# Nanobody replacements against a bacterial DZANK-type protein

The target is a DZANK-type domain-containing protein from bacteria, and the sequence shown may be just one domain of it. The binding site is mostly loop, with a helical residue at its edge, and mixes hydrophobic and acidic side chains.

Target sequence: MAVCNRCGKEMSDASVTTCEGNDSVTYPDGKALPTVPYDPGRLHLPKWFRCPDCNVVPGGRHHSNCDQEYCPNCGGQLISCDCFDAV

Starting nanobody (VHH, 118 residues): QVQLVETGGGLVQPGGSLKLSCAASGSTSSIIYYGWYRQAPGKQRELVATMYGDRLEISEDSVKGRFTISRDNAKNTVYLQMNSLKPEDTAVYYCNALAKDEHVNYYWGQGTQVTVSS

Predicted complex (target, then binder):
Amino acid sequence: MAVCNRCGKEMSDASVTTCEGNDSVTYPDGKALPTVPYDPGRLHLPKWFRCPDCNVVPGGRHHSNCDQEYCPNCGGQLISCDCFDAV
Amino acid sequence: QVQLVETGGGLVQPGGSLKLSCAASGSTSSIIYYGWYRQAPGKQRELVATMYGDRLEISEDSVKGRFTISRDNAKNTVYLQMNSLKPEDTAVYYCNALAKDEHVNYYWGQGTQVTVSS
């Protein structure tokens, strides 16, 4: 059982297709960019393949702390990229 | 860690058959997905067949009816049976596995060459 800290939904629930409220990323300088939706085609996975970490459907918004979510600013892994370092 | 080794490639005449093997070793109990992919020279890698739990699928329309995916759980091995081979099937064939533990990891084999030529 895993509950998303952002939307409060159970991630293993197949009826939950997206993380409501994950629409933008705000950076330390105040810049806001649209989040990158889950796209199985980026990894050459089948078009029906749900996110293997947070379980959203193709085109859905990733749940909180998903290790498959990309940063819209740099294209790297959102949870670990340098775009959130204060300078 | 997971290692994948593809075998069974080779040179075959049109209309012939080959059976590819993808042998997995290491932490194989965490594998939730296997895929067979192929890449011809100058082309993008394309998905051929998948195994996700009990869901077996031939993903490339041009090989439906000619290719079959199967497994041997005792050997941690996934197979691609390729029948009625055509020159267009010439490619390096790769096995991919997706493992989920604490994190999601993707593993690729080194590939096996399949050449269909008269």

Residues are numbered sequentially along each chain, not by an antibody scheme. All structures here are computed, and the binding outcomes are drawn from them, not measured. Each step makes replacements in the nanobody's running best and is compared with it.

## Step 1: R55L

With R55L, predicted binding is about the same. In CDR2, arginine and leucine both lie against target W48, which seems to accept either nonpolar stem. Binder T50 also gains contact with target W48, and binder K100 with target P52, to no clear benefit. The starting design remains the running best.

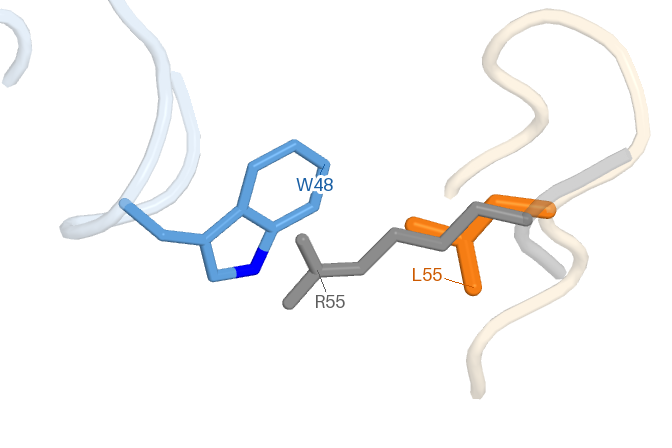
R55L beside target W48, with the old side chain gray, the new one orange and the target blue. Each close-up shows one of several predicted models, with close polar atoms joined by dashes; the text goes by what most predictions agree on, which may be fewer bonds.

## Step 2: Y33F and L98N

The Y33F, L98N variant is expected to be a far weaker binder and is dropped. Originally, Y33 in CDR1 covers target L45, P46 and F49, while L98 in CDR3 meets target L45, F49 and P52. The variant has no reliable placement. A polar asparagine plausibly suits this oily patch poorly, though the missing tyrosine hydroxyl may also matter.

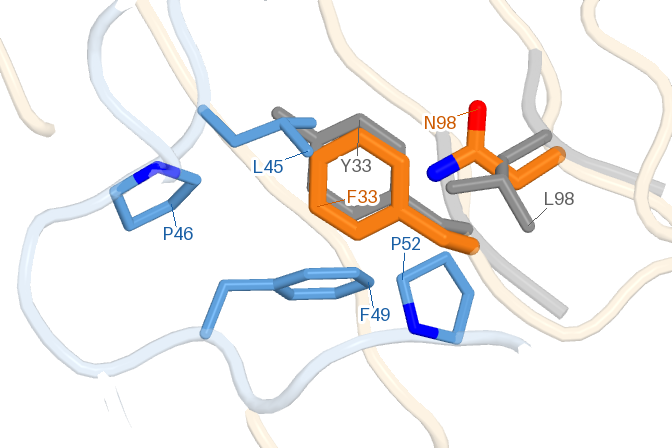
Y33F and L98N with target L45, P46, F49 and P52.

## Step 3: Y33E, V104A and Y106F

Together, Y33E, V104A and Y106F make predicted binding much weaker, and none is kept. The model no longer settles on a pose. Glutamate would bring charge to the hydrophobic patch, alanine would shrink CDR3's contact with target P52, D53 and Q68, and phenylalanine lacks the hydroxyl for Y106's hydrogen bond to target Q68. Any of these could contribute.

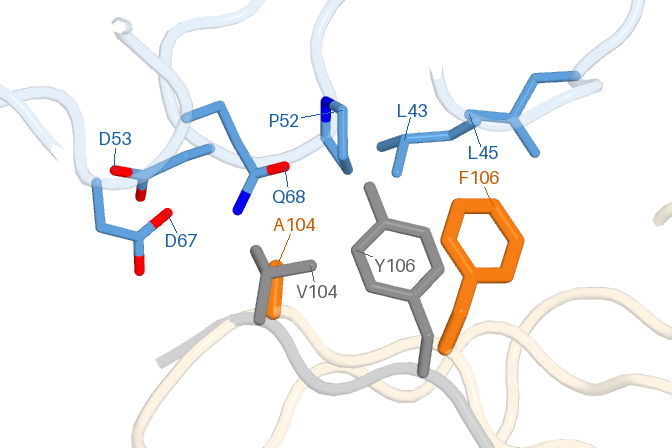
Y106F and V104A laid onto the earlier design's pose, with target L43, L45, P52, D53, D67 and Q68.

## Step 4: Y33I, R55M and H103N

Y33I, R55M and H103N give a much weaker predicted binder, which is set aside. Its position on the target is uncertain. Binder H103 only grazes target D67, and position 55 has already tolerated leucine, so suspicion falls on losing Y33's flat ring over target L45, P46 and F49.

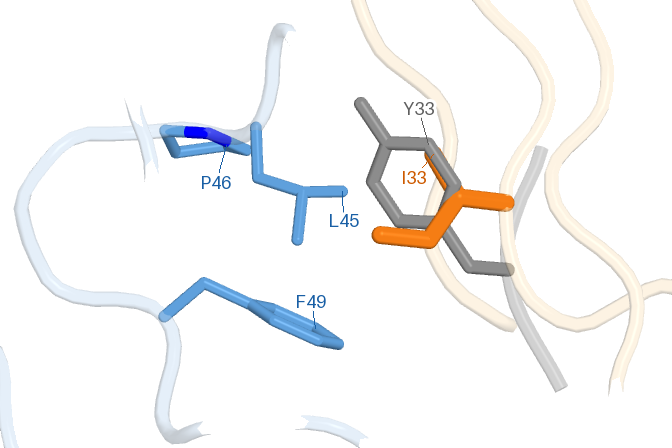
Y33I with target L45, P46 and F49.

## Step 5: Y34R and Y52F

With Y34R and Y52F, the nanobody is expected to be a stronger binder, and it becomes the running best. Position 34 in CDR1 has no lasting target contact before or after. In CDR2, F52 rests on target W48 and F49 just as tyrosine does. Shedding a hydroxyl may suit these aromatic neighbors, but the contacts do not reveal which replacement helps.

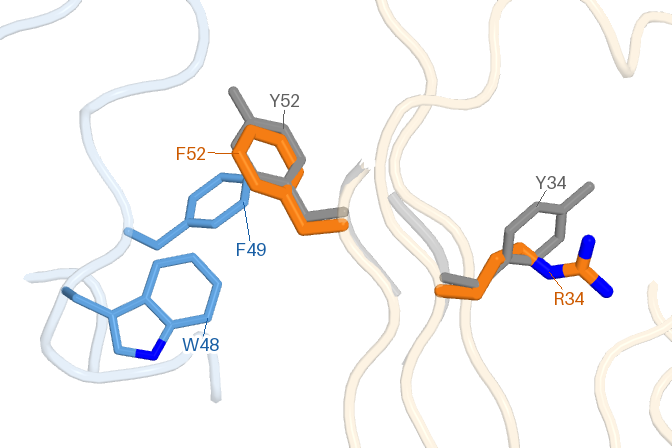
Y52F and Y34R, with target W48 and F49.

## Step 6: R55L

R55L, now on the new background, leaves predicted binding essentially unchanged and is not adopted. Leucine takes over arginine's contact with target W48, and binder T50 again reaches that ring. The positive charge appears dispensable here.

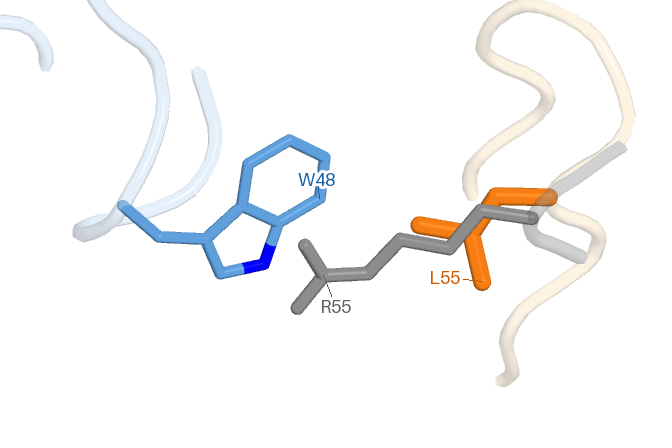
R55L next to target W48.

## Step 7: F52S and K100R

Predicted binding is weaker with F52S and K100R, so neither is retained. Serine still touches target W48 but loses target F49. In CDR3, arginine preserves lysine's salt bridge to target D53, packs against that residue and adds a hydrogen bond to the target P52 backbone. The lost aromatic packing probably outweighs these additions.

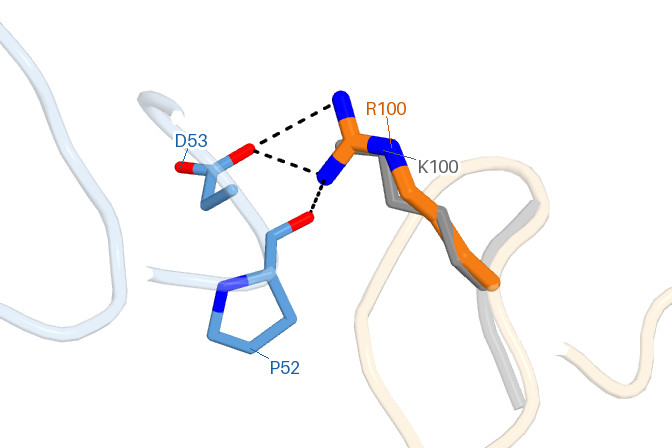
K100R with target P52 and D53.

## Step 8: Y33W and Y106Q

The combination of Y33W and Y106Q is expected to bind more weakly and is discarded. Tryptophan keeps tyrosine's partners and adds target W48. Glutamine stays on target L43 and hydrogen-bonds to its backbone, but gives up target L45 and the bond to Q68.

Elsewhere, binder W108 gains target H44, while binder T50 loses target P46 and binder R55 loses target W48. A larger ring may disturb its neighbors, or the missing Y106 may account for the decline.

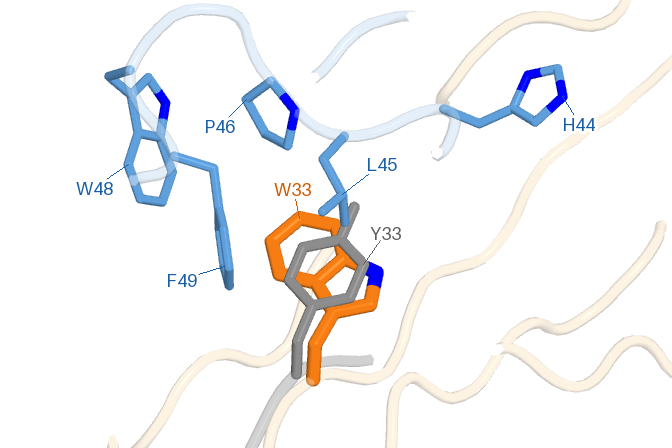
Y33W with target H44, L45, P46, W48 and F49.

## Step 9: T50Y, F52L and L98F

After T50Y, F52L and L98F, predicted binding is far weaker, and the running best stands. No dependable pose emerges. Threonine in CDR2 originally sits against target P46, and L98 against target L45, F49 and P52. Rings at both positions could crowd the interface, while F52L removes a ring from target W48 and F49.

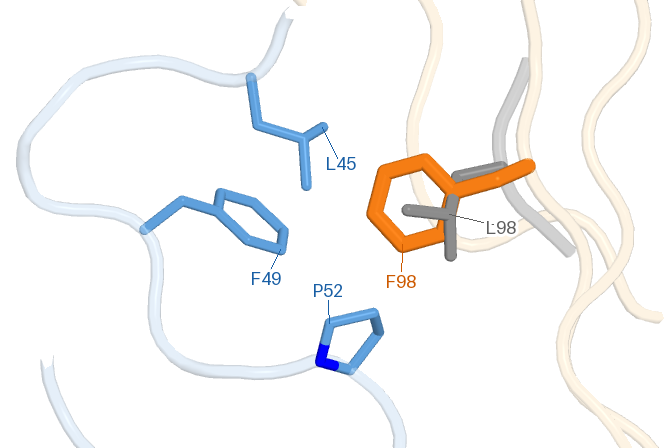
L98F with target L45, F49 and P52.

## Step 10: R55L, A99S and H103R

R55L, A99S and H103R yield stronger predicted binding, and all three are carried forward. L55 lies on target W48, joined by binder T50. Position 99 in CDR3 stays without steady contact, and R103, like histidine, only brushes target D67.

Since R55L alone makes little difference, the CDR3 replacements probably contribute. Arginine could favor the acidic surface nearby, but no new salt bridge appears, and the contacts leave the gain unexplained.

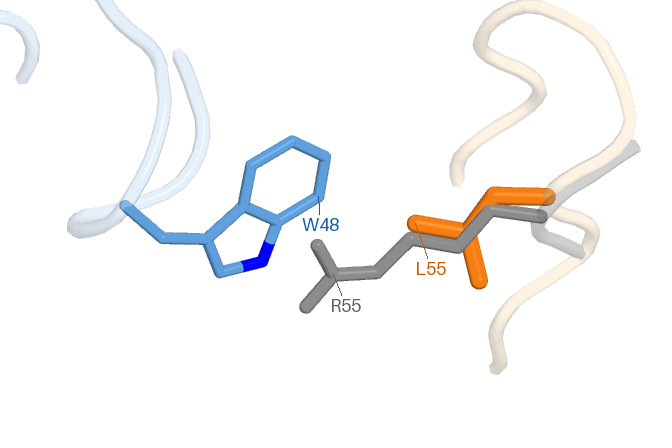
R55L against target W48.

## Step 11: Y33N and R103Y

With Y33N and R103Y, the design is expected to be a much weaker binder and is not kept. It has no trustworthy pose. Small, polar asparagine is probably a poor cover for target L45, P46 and F49, though removing the positive charge near target D67 may add to the loss.

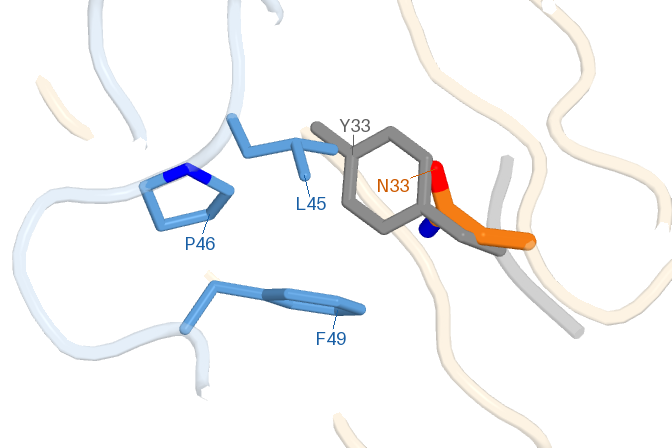
Y33N with target L45, P46 and F49.

## Step 12: E57G, L98Y and E102D

E57G, L98Y and E102D sharply weaken predicted binding and are dropped. The variant cannot be placed with confidence. In CDR2, E57 both packs against and hydrogen-bonds to target W48, and glycine has no side chain to do so. Tyrosine may also be too bulky at 98. E102 in CDR3 has only a glancing contact with target D67 to lose.

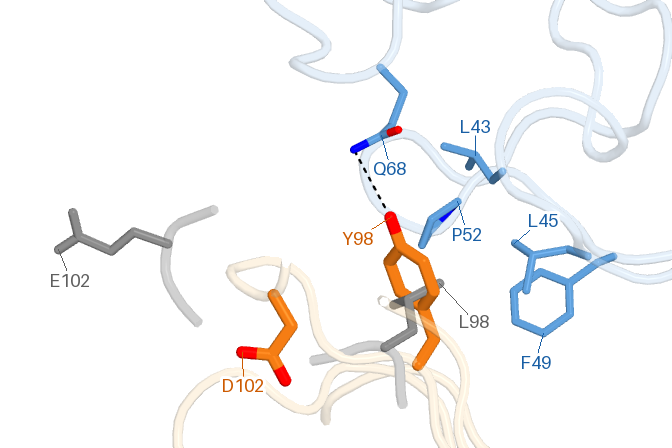
L98Y and E102D with target L43, L45, F49, P52 and Q68.

## Step 13: F52Y, L56P and V104P

The variant carrying F52Y, L56P and V104P is a far weaker predicted binder, so the running best is unchanged. Y52 keeps target W48 and F49, and position 56 has no steady contact either way. P104 holds target P52 and D53 but loses Q68 and the backbone hydrogen bond to target D67, consistent with proline lacking an amide hydrogen.

Binder T50 and L55 also leave target W48, and binder L98 leaves target L45. Binder K100 gains a bond to the target P52 backbone and binder W108 reaches target H44, without making up the loss. Either proline may distort its loop.

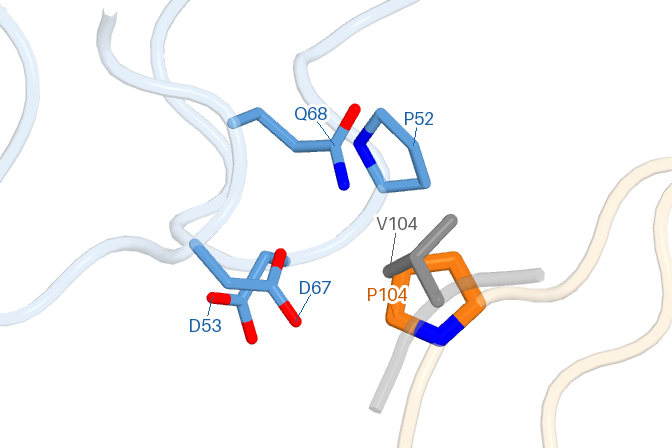
V104P with target P52, D53, D67 and Q68.

## Step 14: L98I

L98I is expected to make a stronger binder and enters the running best. Isoleucine keeps target L45 and F49 but no longer reaches P52, so the gain does not come from additional partners. Branching closer to the backbone may fit the patch better or steady CDR3, while preserving leucine's size and hydrophobicity.

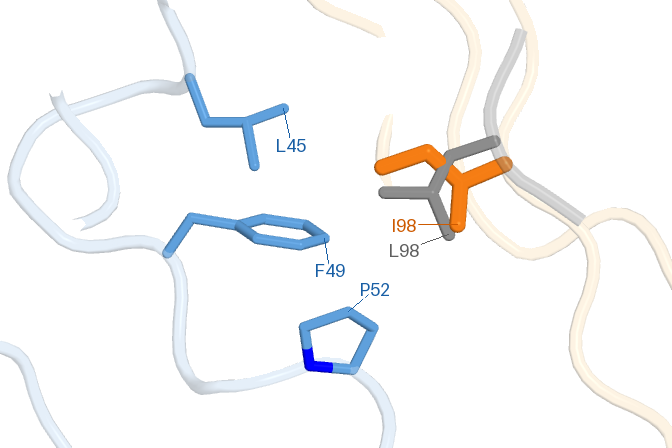
L98I with target L45, F49 and P52.

## Step 15: Y33A, F52Y and L55I

Y33A, F52Y and L55I lead to weaker predicted binding and are left behind. A33 touches only target F49, losing L45 and P46, while Y52 and I55 keep their predecessors' partners. Reduced coverage at 33 is the most visible cause, although the restored hydroxyl at 52 may share in it. The pose survives, so a ring at 33 is not strictly required for docking in the model.

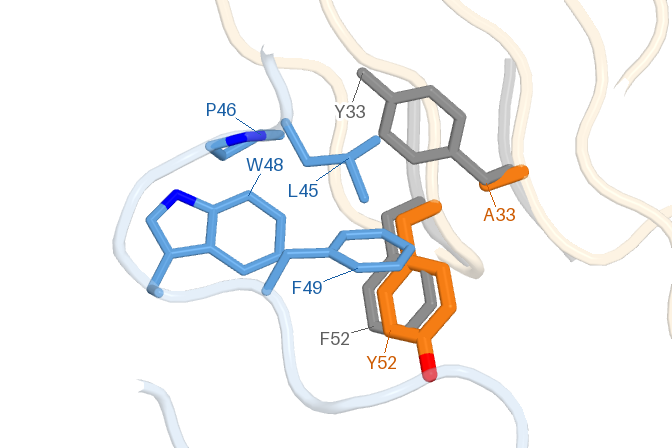
Y33A and F52Y with target L45, P46, W48 and F49.

## Step 16: L55S, E57Y and R103L

Under L55S, E57Y and R103L, predicted binding is much weaker, and the variant is dropped. S55 no longer holds target W48, and Y57 packs on that ring without glutamate's hydrogen bond. L103 makes closer contact with target D67 but offers no complementary charge. The looser grip on target W48 is a likely cause.

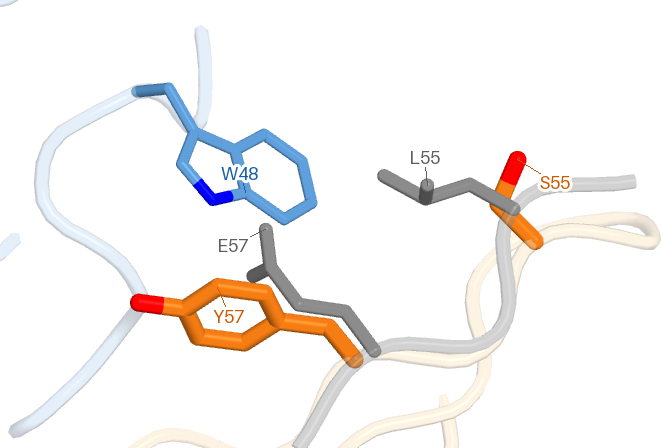
E57Y and L55S around target W48.

## Step 17: Y106L

Y106L alone is expected to give a weaker binder, so tyrosine stays. Y106 packs against target L43 and Q68 and hydrogen-bonds to the latter, whereas leucine merely skims L43. Binder E57 also loses packing on target W48, and binder I98 on target F49, though binder W108 picks up target H44. Hydrophobicity alone seems no substitute for tyrosine's reach and hydroxyl.

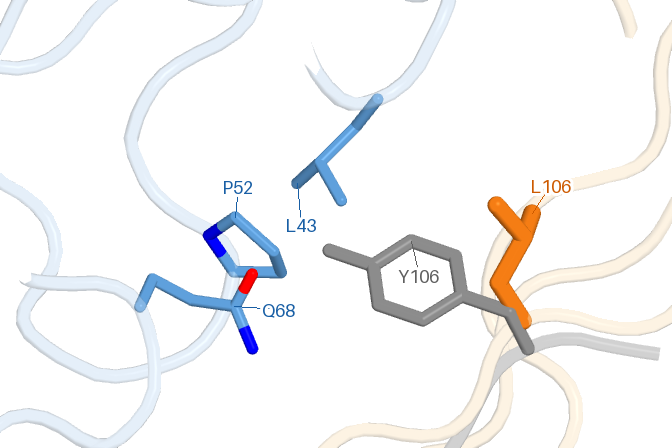
Y106L with target L43, P52 and Q68.

## Step 18: E57A

With E57A, predicted binding is far weaker, and glutamate is retained. Alanine loses both the hydrogen bond and the packing on target W48. Binder L55 also slips off that ring, as binder L56 and I58 come into contact with it. This single replacement suggests that glutamate positions CDR2 on the tryptophan in a way that nonpolar contacts do not reproduce.

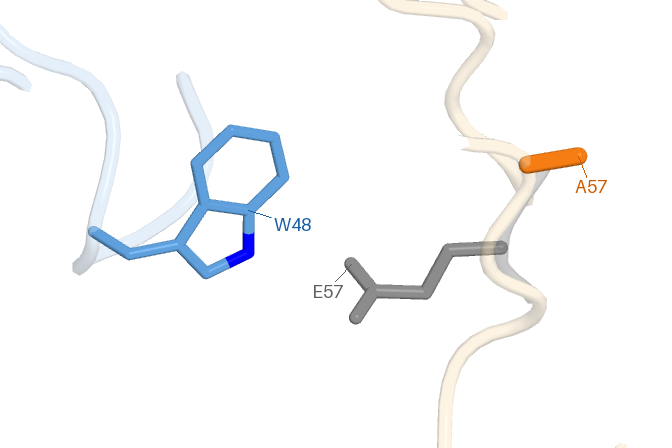
E57A beside target W48.

## Step 19: I98A, R103Q and Y106I

I98A, R103Q and Y106I produce what is expected to be a much weaker binder, and are not kept. A98 loses target F49 and scarcely reaches L45. I106 keeps target L43 but loses Q68, and Q103 only grazes target D67 and Q77.

Binder T50 also leaves target P46 and W48, and binder E57 loses its hydrogen bond, while binder W108 gains target H44. Shrinking these CDR3 side chains appears to unsettle CDR2 as well.

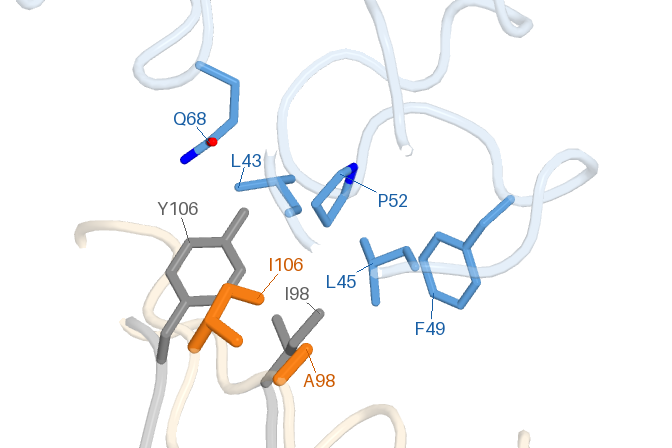
Y106I and I98A with target L43, L45, F49, P52 and Q68.

## The overall best design

The best design comes from step 14 and carries Y34R, Y52F, R55L, L98I, A99S and H103R. Its interface is modelled with confidence, and it is expected to be a far stronger binder than the starting nanobody.

Final sequence: QVQLVETGGGLVQPGGSLKLSCAASGSTSSIIYRGWYRQAPGKQRELVATMFGDLLEISEDSVKGRFTISRDNAKNTVYLQMNSLKPEDTAVYYCNAISKDERVNYYWGQGTQVTVSS

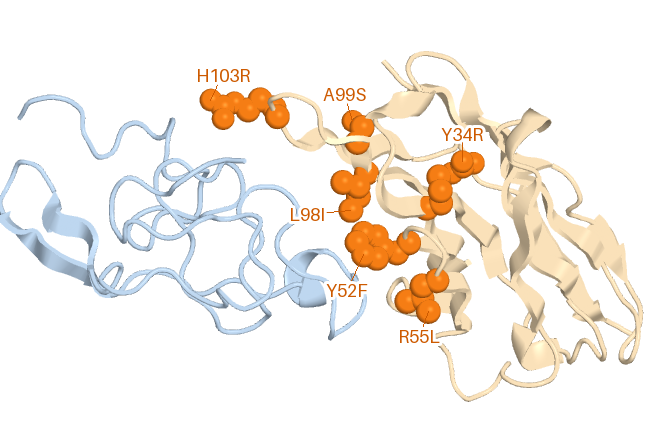
The final complex, with the target pale blue, the binder pale orange and side chains that differ from the start as orange spheres.

## What this target wants from a binder

The predictions favor close hydrophobic cover of target L45, P46 and F49, supplied by binder Y33 and I98. At 98, a medium-sized branched side chain does best. Every variant replacing Y33 fares worse, though each also carries other replacements. In the binder's framework, Y37 hydrogen-bonds to the target H44 backbone and L47 meets target P46, but neither is varied.

Around target W48, the predictions favor a small residue at binder position 50, an aromatic at 52 and, most clearly, the hydrogen-bonding glutamate at 57. Position 55 accepts either leucine or arginine.

On the polar side, the favored arrangement pairs a positive residue at binder position 100 with target D53, the V104 backbone with target D67, and binder Y106 with target L43 and Q68. Binder R34, S99 and R103 accompany predicted gains, but their individual roles are unresolved.

The models argue against losing E57 or Y106 and, less directly, against polar, tiny or aromatic side chains at 98 and prolines at 56 and 104. Extra contacts alone are a poor guide: the favored replacements refine the existing fit while preserving its hydrogen bonds.